# Reviewing an antibody Fv design against hypoxic response protein 1

The target was hypoxic response protein 1, or a domain of it: MSAVREFMTTNAQCIEEDKTLQEAARLMRDMDCGSLPICGHDGKLTGFITDRDIVVKCLAEGKDAREVRASELATGKPYWVDADANVDEAVTMMEEHQVRRLPVISDHKLVGIISQGDIARNHYAEQRLGEMVEHISAKEHMSH

The starting Fv was: VH: QVQLVQSGAEVKKPGESVKVSCKASGYTFTSYNMHWVRQAPGQGLEWMGWILPLSDYTQYNEKFKGRVTITADKSTSTAYMELSSLRSEDTAVYYCARQANALDYWGQGTTVTVSS VL: DIQMTQSPSSLSASVGDRVTITCKASQNIGKYLAWYQQKPGKAPKLLISSASKLQSGVPSRFSGSGSGTDFTLTISSLQPEDFATYFCQQGEGTKWTFGQGTKVEIK

Residues are numbered sequentially along each chain. Binder residues carry a VH or VL label, and all others belong to the target. Every structure and outcome here was computed, so each is a prediction of binding and none is a measurement.

In the starting model, VH made most of the interface. CDR-H1 and CDR-H3 met a helix bearing L27, D30 and M31. CDR-H1 and CDR-H2 covered the loop from T10 to E16, and CDR-H2 also reached the strand from K109 to V111. VL touched M8, T10 and D32, along with the helical residues D118 and R121.

## Step 1: VH 50 and 52, VL 31 and 93

VH changed from W to E at position 50 and L to I at position 52, and VL from K to W at position 31 and G to R at position 93. The variant came out far ahead of the start in the prediction, and all four substitutions were kept.

In CDR-H2, VH W50 had rested against T10, whereas VH E50 hydrogen bonded to it, a natural pairing of carboxylate and threonine. VH I52 lay against V111, where the leucine had met the more polar Q13. In CDR-L3, VL G93 had only grazed M8 through T10, but VL R93 reached the backbone of E6 with a hydrogen bond. VL 31 had no lasting contact in either form.

Elsewhere, VH Q99 traded its bond to T10 for contact with N11, and CDR-H1 lost bonds to E23 and C14. Better-matched chemistry may explain the gain, but no single substitution could be credited.

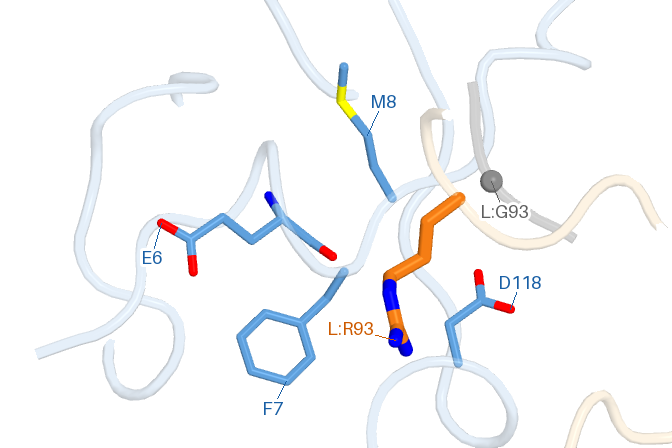
G to R at VL position 93 is shown near E6, F7, M8 and D118, with the old side chain gray, the new one orange and target residues blue. Here and below, any dashes link polar atoms that lie close in one sampled model; only those that persist from model to model count as bonds in the text.

## Step 2: VL 91 and 96

CDR-L3 took G to Q at position 91 and W to Y at position 96. This pair finished ahead in the prediction and was carried forward.

VL W96 had made no steady contact, while VL Y96 hydrogen bonded to T10, and the backbone of VH A100 gained a bond to N11. Neither residue at VL 91 engaged the target consistently. Tyrosine offers a hydroxyl at the tip of its ring, which plausibly suited this polar loop.

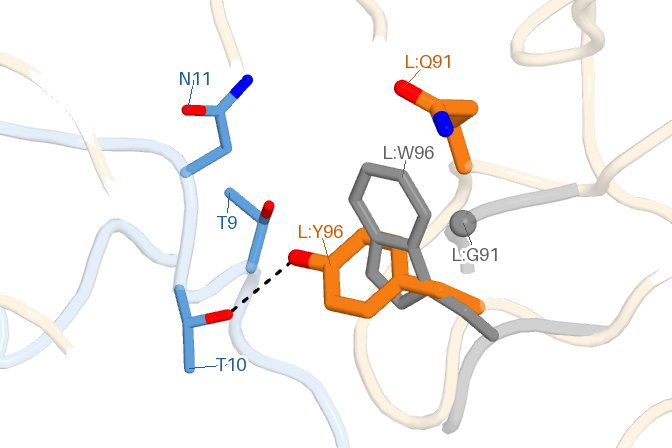
W to Y at VL position 96 and G to Q at VL position 91 are shown with T9, T10 and N11.

## Step 3: VH 57 and VL 96

With Y to M at VH position 57 and Y to H at VL position 96, the prediction fell behind the best design so far, and both were dropped.

VH Y57 had hydrogen bonded to R5 and touched M8, T10 and V111, of which methionine retained only V111. The shorter VL H96 merely brushed T10, giving up the tyrosine's bond. VL N28 also lost contact with R121. The step could not show which loss mattered.

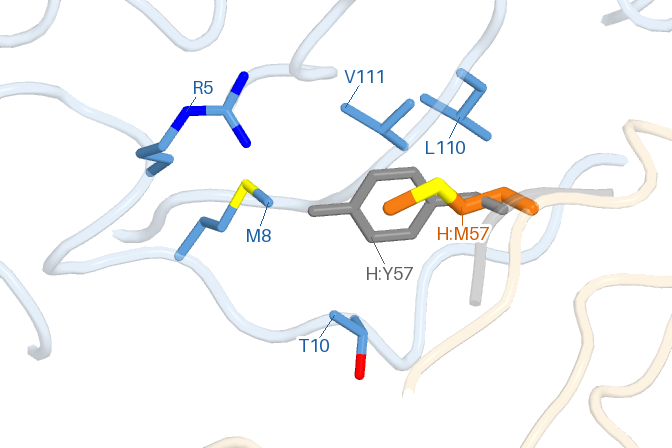
Y to M at VH position 57 is shown with R5, M8, T10, L110 and V111.

## Step 4: VH 54 and VL 92

The substitutions were L to W at VH position 54 and E to Q at VL position 92. They came out behind in the prediction and were not kept.

VH W54 covered much the same patch as leucine, at C14, E16 and G43, exchanging H41 for C39. VL Q92 gave up the glutamate's salt bridge with R121 and its unfavorable closeness to D118, and formed backbone bonds with T9 and T10. VH Y57 lost R5, M8 and T10. The larger ring may have disturbed CDR-H2, though the contacts left the cause open.

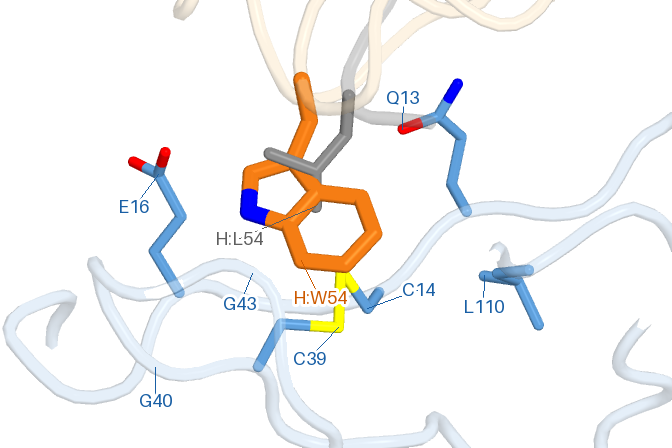
L to W at VH position 54 is shown with Q13, C14, E16, C39, G40, G43 and L110.

## Step 5: VH 53 and VL 28

P to Q at VH position 53, together with N to D at VL position 28, left the prediction about level. The best design so far stayed in place.

VH 53 had no persistent contact before or after. VL D28, in CDR-L1, lay against R121 as asparagine had, without turning its new charge into a salt bridge. Added bonds from VH S55 to L110 and VL R93 to T10 brought no evident benefit.

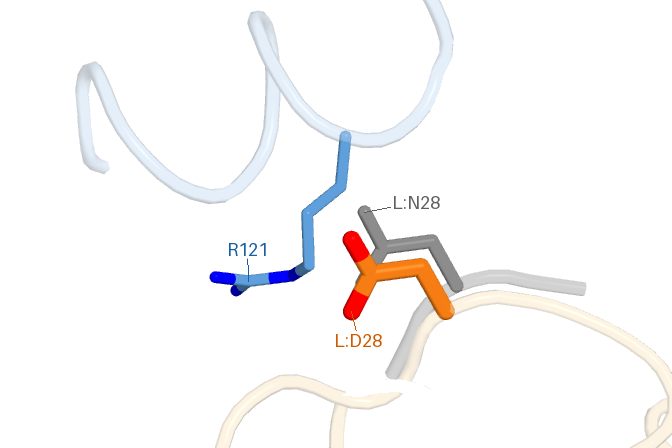
N to D at VL position 28 is shown beside R121.

## Step 6: VL 30 and 96

VL received G to N at position 30 and Y to N at position 96. The result trailed in the prediction and was set aside.

VL N30 made fuller contact with R121 than glycine had, but VL Y32 lost that same partner. VL N96 no longer engaged T10, although VL T94 picked up contact there. As in step 3, a shorter residue at VL 96 accompanied a setback, suggesting that tyrosine's reach mattered.

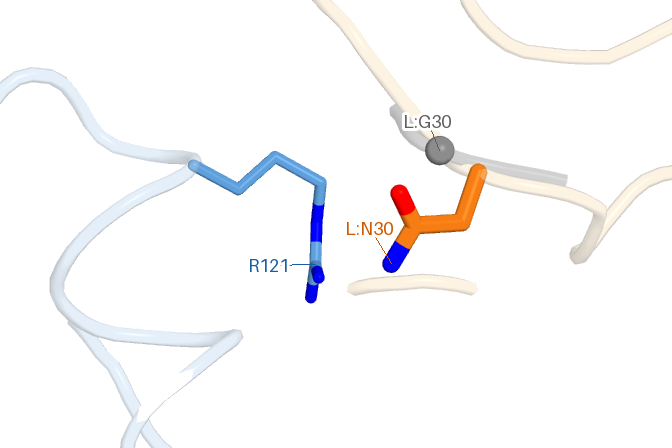
G to N at VL position 30 is shown beside R121.

## Step 7: VH 31 and VL 92

This step combined S to T at VH position 31 with E to S at VL position 92. It came out roughly even in the prediction and was not adopted.

VH T31 touched L27 just as serine had. VL S92 only skimmed T9 and R121, losing the salt bridge, and VH R98 lost its salt bridge with D30. Neither bridge therefore seemed essential. At VL 92, relief from the like charge of D118 may have offset the loss.

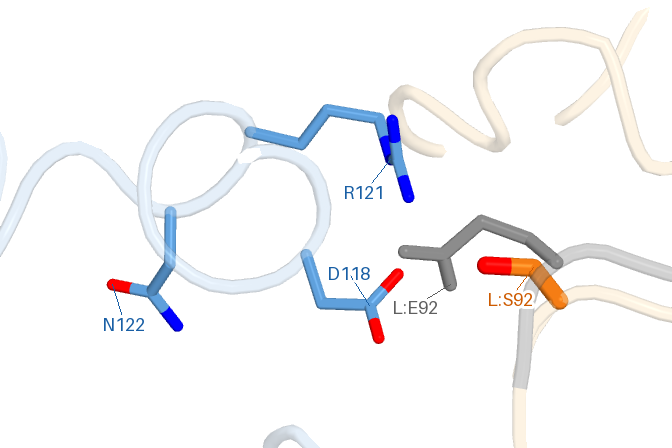
E to S at VL position 92 is shown with D118, R121 and N122.

## Step 8: VH 99 and VL 28

Q to W at VH position 99 and N to W at VL position 28 put the variant far behind in the prediction. Both were discarded.

VH W99, in CDR-H3, kept contact with N11 and added M31 and a backbone bond to Q13. VL W28 met Y124 in place of R121. VH H35 and VL Y96 gained bonds to N11, but the backbone bonds from VH A100 to N11 and VH N101 to D30 disappeared. The bulky ring may have pushed CDR-H3 out of position, and the new contacts did not compensate.

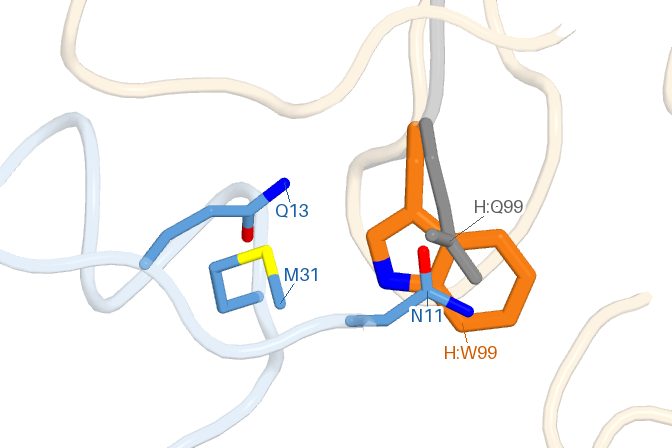
Q to W at VH position 99 is shown with N11, Q13 and M31.

## Step 9: VH 32 and 55

VH was given Y to G at position 32 and S to E at position 55. The prediction dropped far behind, and the pair was rejected.

The variant could not be placed reliably on the target, so only the earlier contacts offered clues. VH Y32 had lain against L27 and D30 and hydrogen bonded to D30, roles that glycine has no side chain to fill. VH S55 had touched K109, and glutamate, despite its complementary charge, may have been too large there.

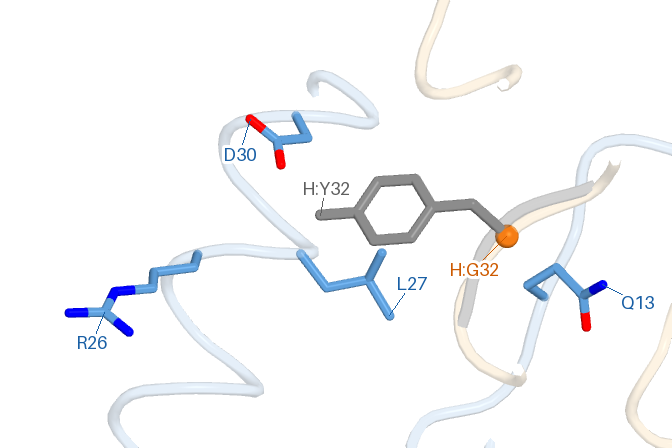
Y to G at VH position 32 is shown with Q13, R26, L27 and D30, the variant laid onto the earlier design's pose.

## Step 10: VH 54 and 57

In CDR-H2, L to Q at position 54 was paired with Y to R at position 57. This design landed far behind in the prediction and went no further.

Its binding arrangement was too uncertain to read. Glutamine replaced a hydrophobic side chain that had covered C14, E16, H41 and G43. Arginine brought positive charge to a position that had contacted R5 and the nonpolar V111. Either mismatch could have been responsible.

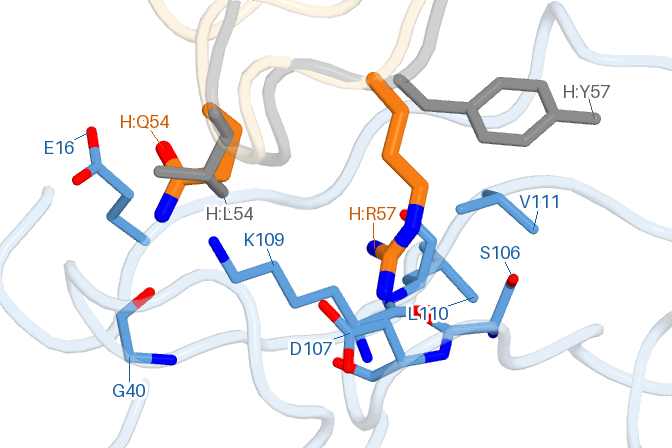
Y to R at VH position 57 and L to Q at VH position 54 are shown with E16, G40, S106, D107, K109, L110 and V111, the variant laid onto the earlier design's pose.

## Step 11: VH 52 and 57

The same loop took I to F at position 52 and Y to W at position 57. The variant came out far behind in the prediction, and neither substitution was retained.

No dependable complex emerged. VH I52 and VH Y57 had both leaned on V111, so enlarging them together may have crowded that strand.

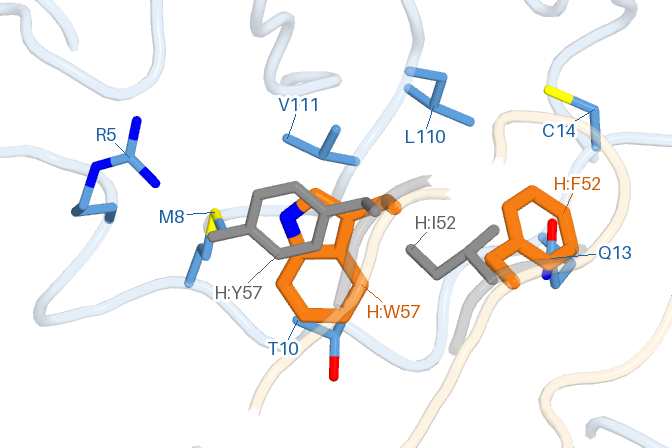
Y to W at VH position 57 and I to F at VH position 52 are shown with R5, M8, T10, Q13, C14, L110 and V111, the variant laid onto the earlier design's pose.

## Step 12: VH 55 and VL 28

For S to D at VH position 55 and N to E at VL position 28, the prediction was far behind the best design so far, which was retained.

The original residues had touched K109 and R121 respectively, yet placing acids beside these bases produced no trustworthy pose. An acid at VL 28 had been tolerated in step 5, whereas both acids at VH 55 appeared in large setbacks. That pointed tentatively to VH 55, perhaps because a carboxylate sat poorly near the strand's backbone.

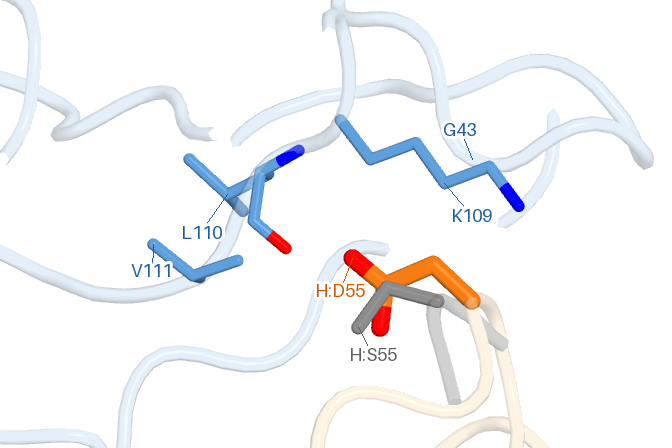
S to D at VH position 55 is shown with G43, K109, L110 and V111, the variant laid onto the earlier design's pose.

## Step 13: VH 32 and 33

CDR-H1 changed from Y to V at position 32 and N to E at position 33. The pair ended far behind in the prediction and was abandoned.

Again the placement was unresolved. Valine, like glycine, lacks the ring and hydroxyl that VH Y32 had presented to L27 and D30. VH N33 had hydrogen bonded to Q13 and the T10 backbone, and glutamate's side chain cannot ordinarily donate such bonds. Both losses were plausible causes.

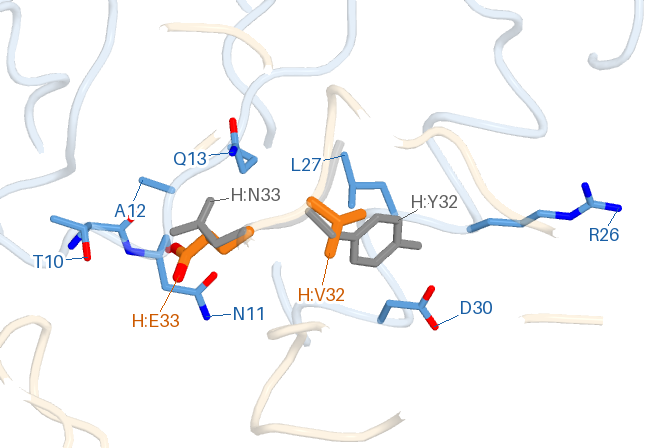
N to E at VH position 33 and Y to V at VH position 32 are shown with T10, N11, A12, Q13, R26, L27 and D30, the variant laid onto the earlier design's pose.

## Step 14: VH 57 and 101

VH took Y to V at position 57 and N to L at position 101. The variant moved ahead in the prediction, and both substitutions were kept.

VH V57 retained only V111, as methionine had in step 3, so the tyrosine's other contacts appeared dispensable. VH L101, in CDR-H3, exchanged a backbone bond with D30 for hydrophobic contact with M31. VH T30 regained contact with E16, and VH S31 and VH S55 bonded to the backbones of C14 and L110. Nonpolar pairing and a better-seated VH may both have contributed.

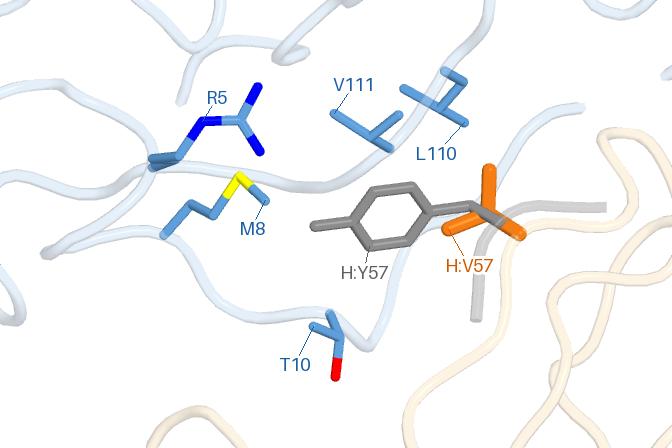
Y to V at VH position 57 is shown with R5, M8, T10, L110 and V111.

## The resulting design

The best design overall combined steps 1, 2 and 14. It came out far ahead of the start in the prediction, with a confidently modelled interface.

Its sequence was: VH: QVQLVQSGAEVKKPGESVKVSCKASGYTFTSYNMHWVRQAPGQGLEWMGEIIPLSDVTQYNEKFKGRVTITADKSTSTAYMELSSLRSEDTAVYYCARQALALDYWGQGTTVTVSS VL: DIQMTQSPSSLSASVGDRVTITCKASQNIGWYLAWYQQKPGKAPKLLISSASKLQSGVPSRFSGSGSGTDFTLTISSLQPEDFATYFCQQQERTKYTFGQGTKVEIK

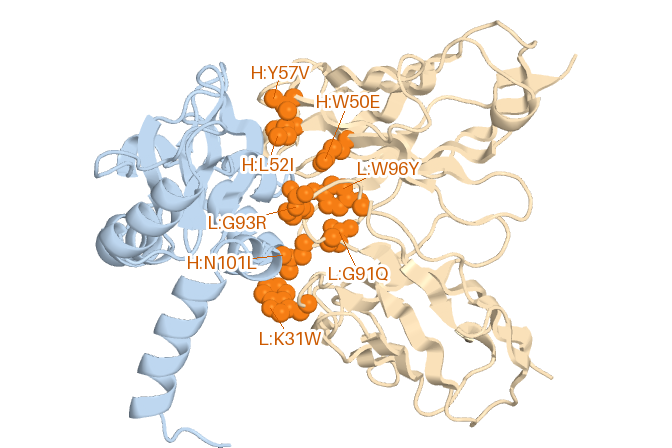
The whole final complex is shown with the target pale blue, the binder pale orange and the side chains that differ from the start as orange spheres.

## What this target wants from a binder

The predictions favored hydrogen bonding along the loop from M8 to N11, supplied by VH N33, VH E50, the VH A100 backbone, VL Y96 and the long VL R93, which also reached E6. On the helix, they favored an aromatic with a hydroxyl at VH 32 for L27 and D30, and leucine at VH 101 for M31. In CDR-H2, they favored modest aliphatic residues at VH 52 and 57 against V111, leucine at VH 54 and a small, neutral serine at VH 55. The salt bridges at VH R98 and VL E92 remained in the final model but seemed less critical.

The predictions argued against larger aromatics at VH 52, 54, 57 and 99, glutamine at VH 54, acids at VH 33 and 55, arginine at VH 57, and shorter replacements for the tyrosines at VH 32 and VL 96. Every substitution was tested alongside at least one other, so these preferences remain inferences about individual positions.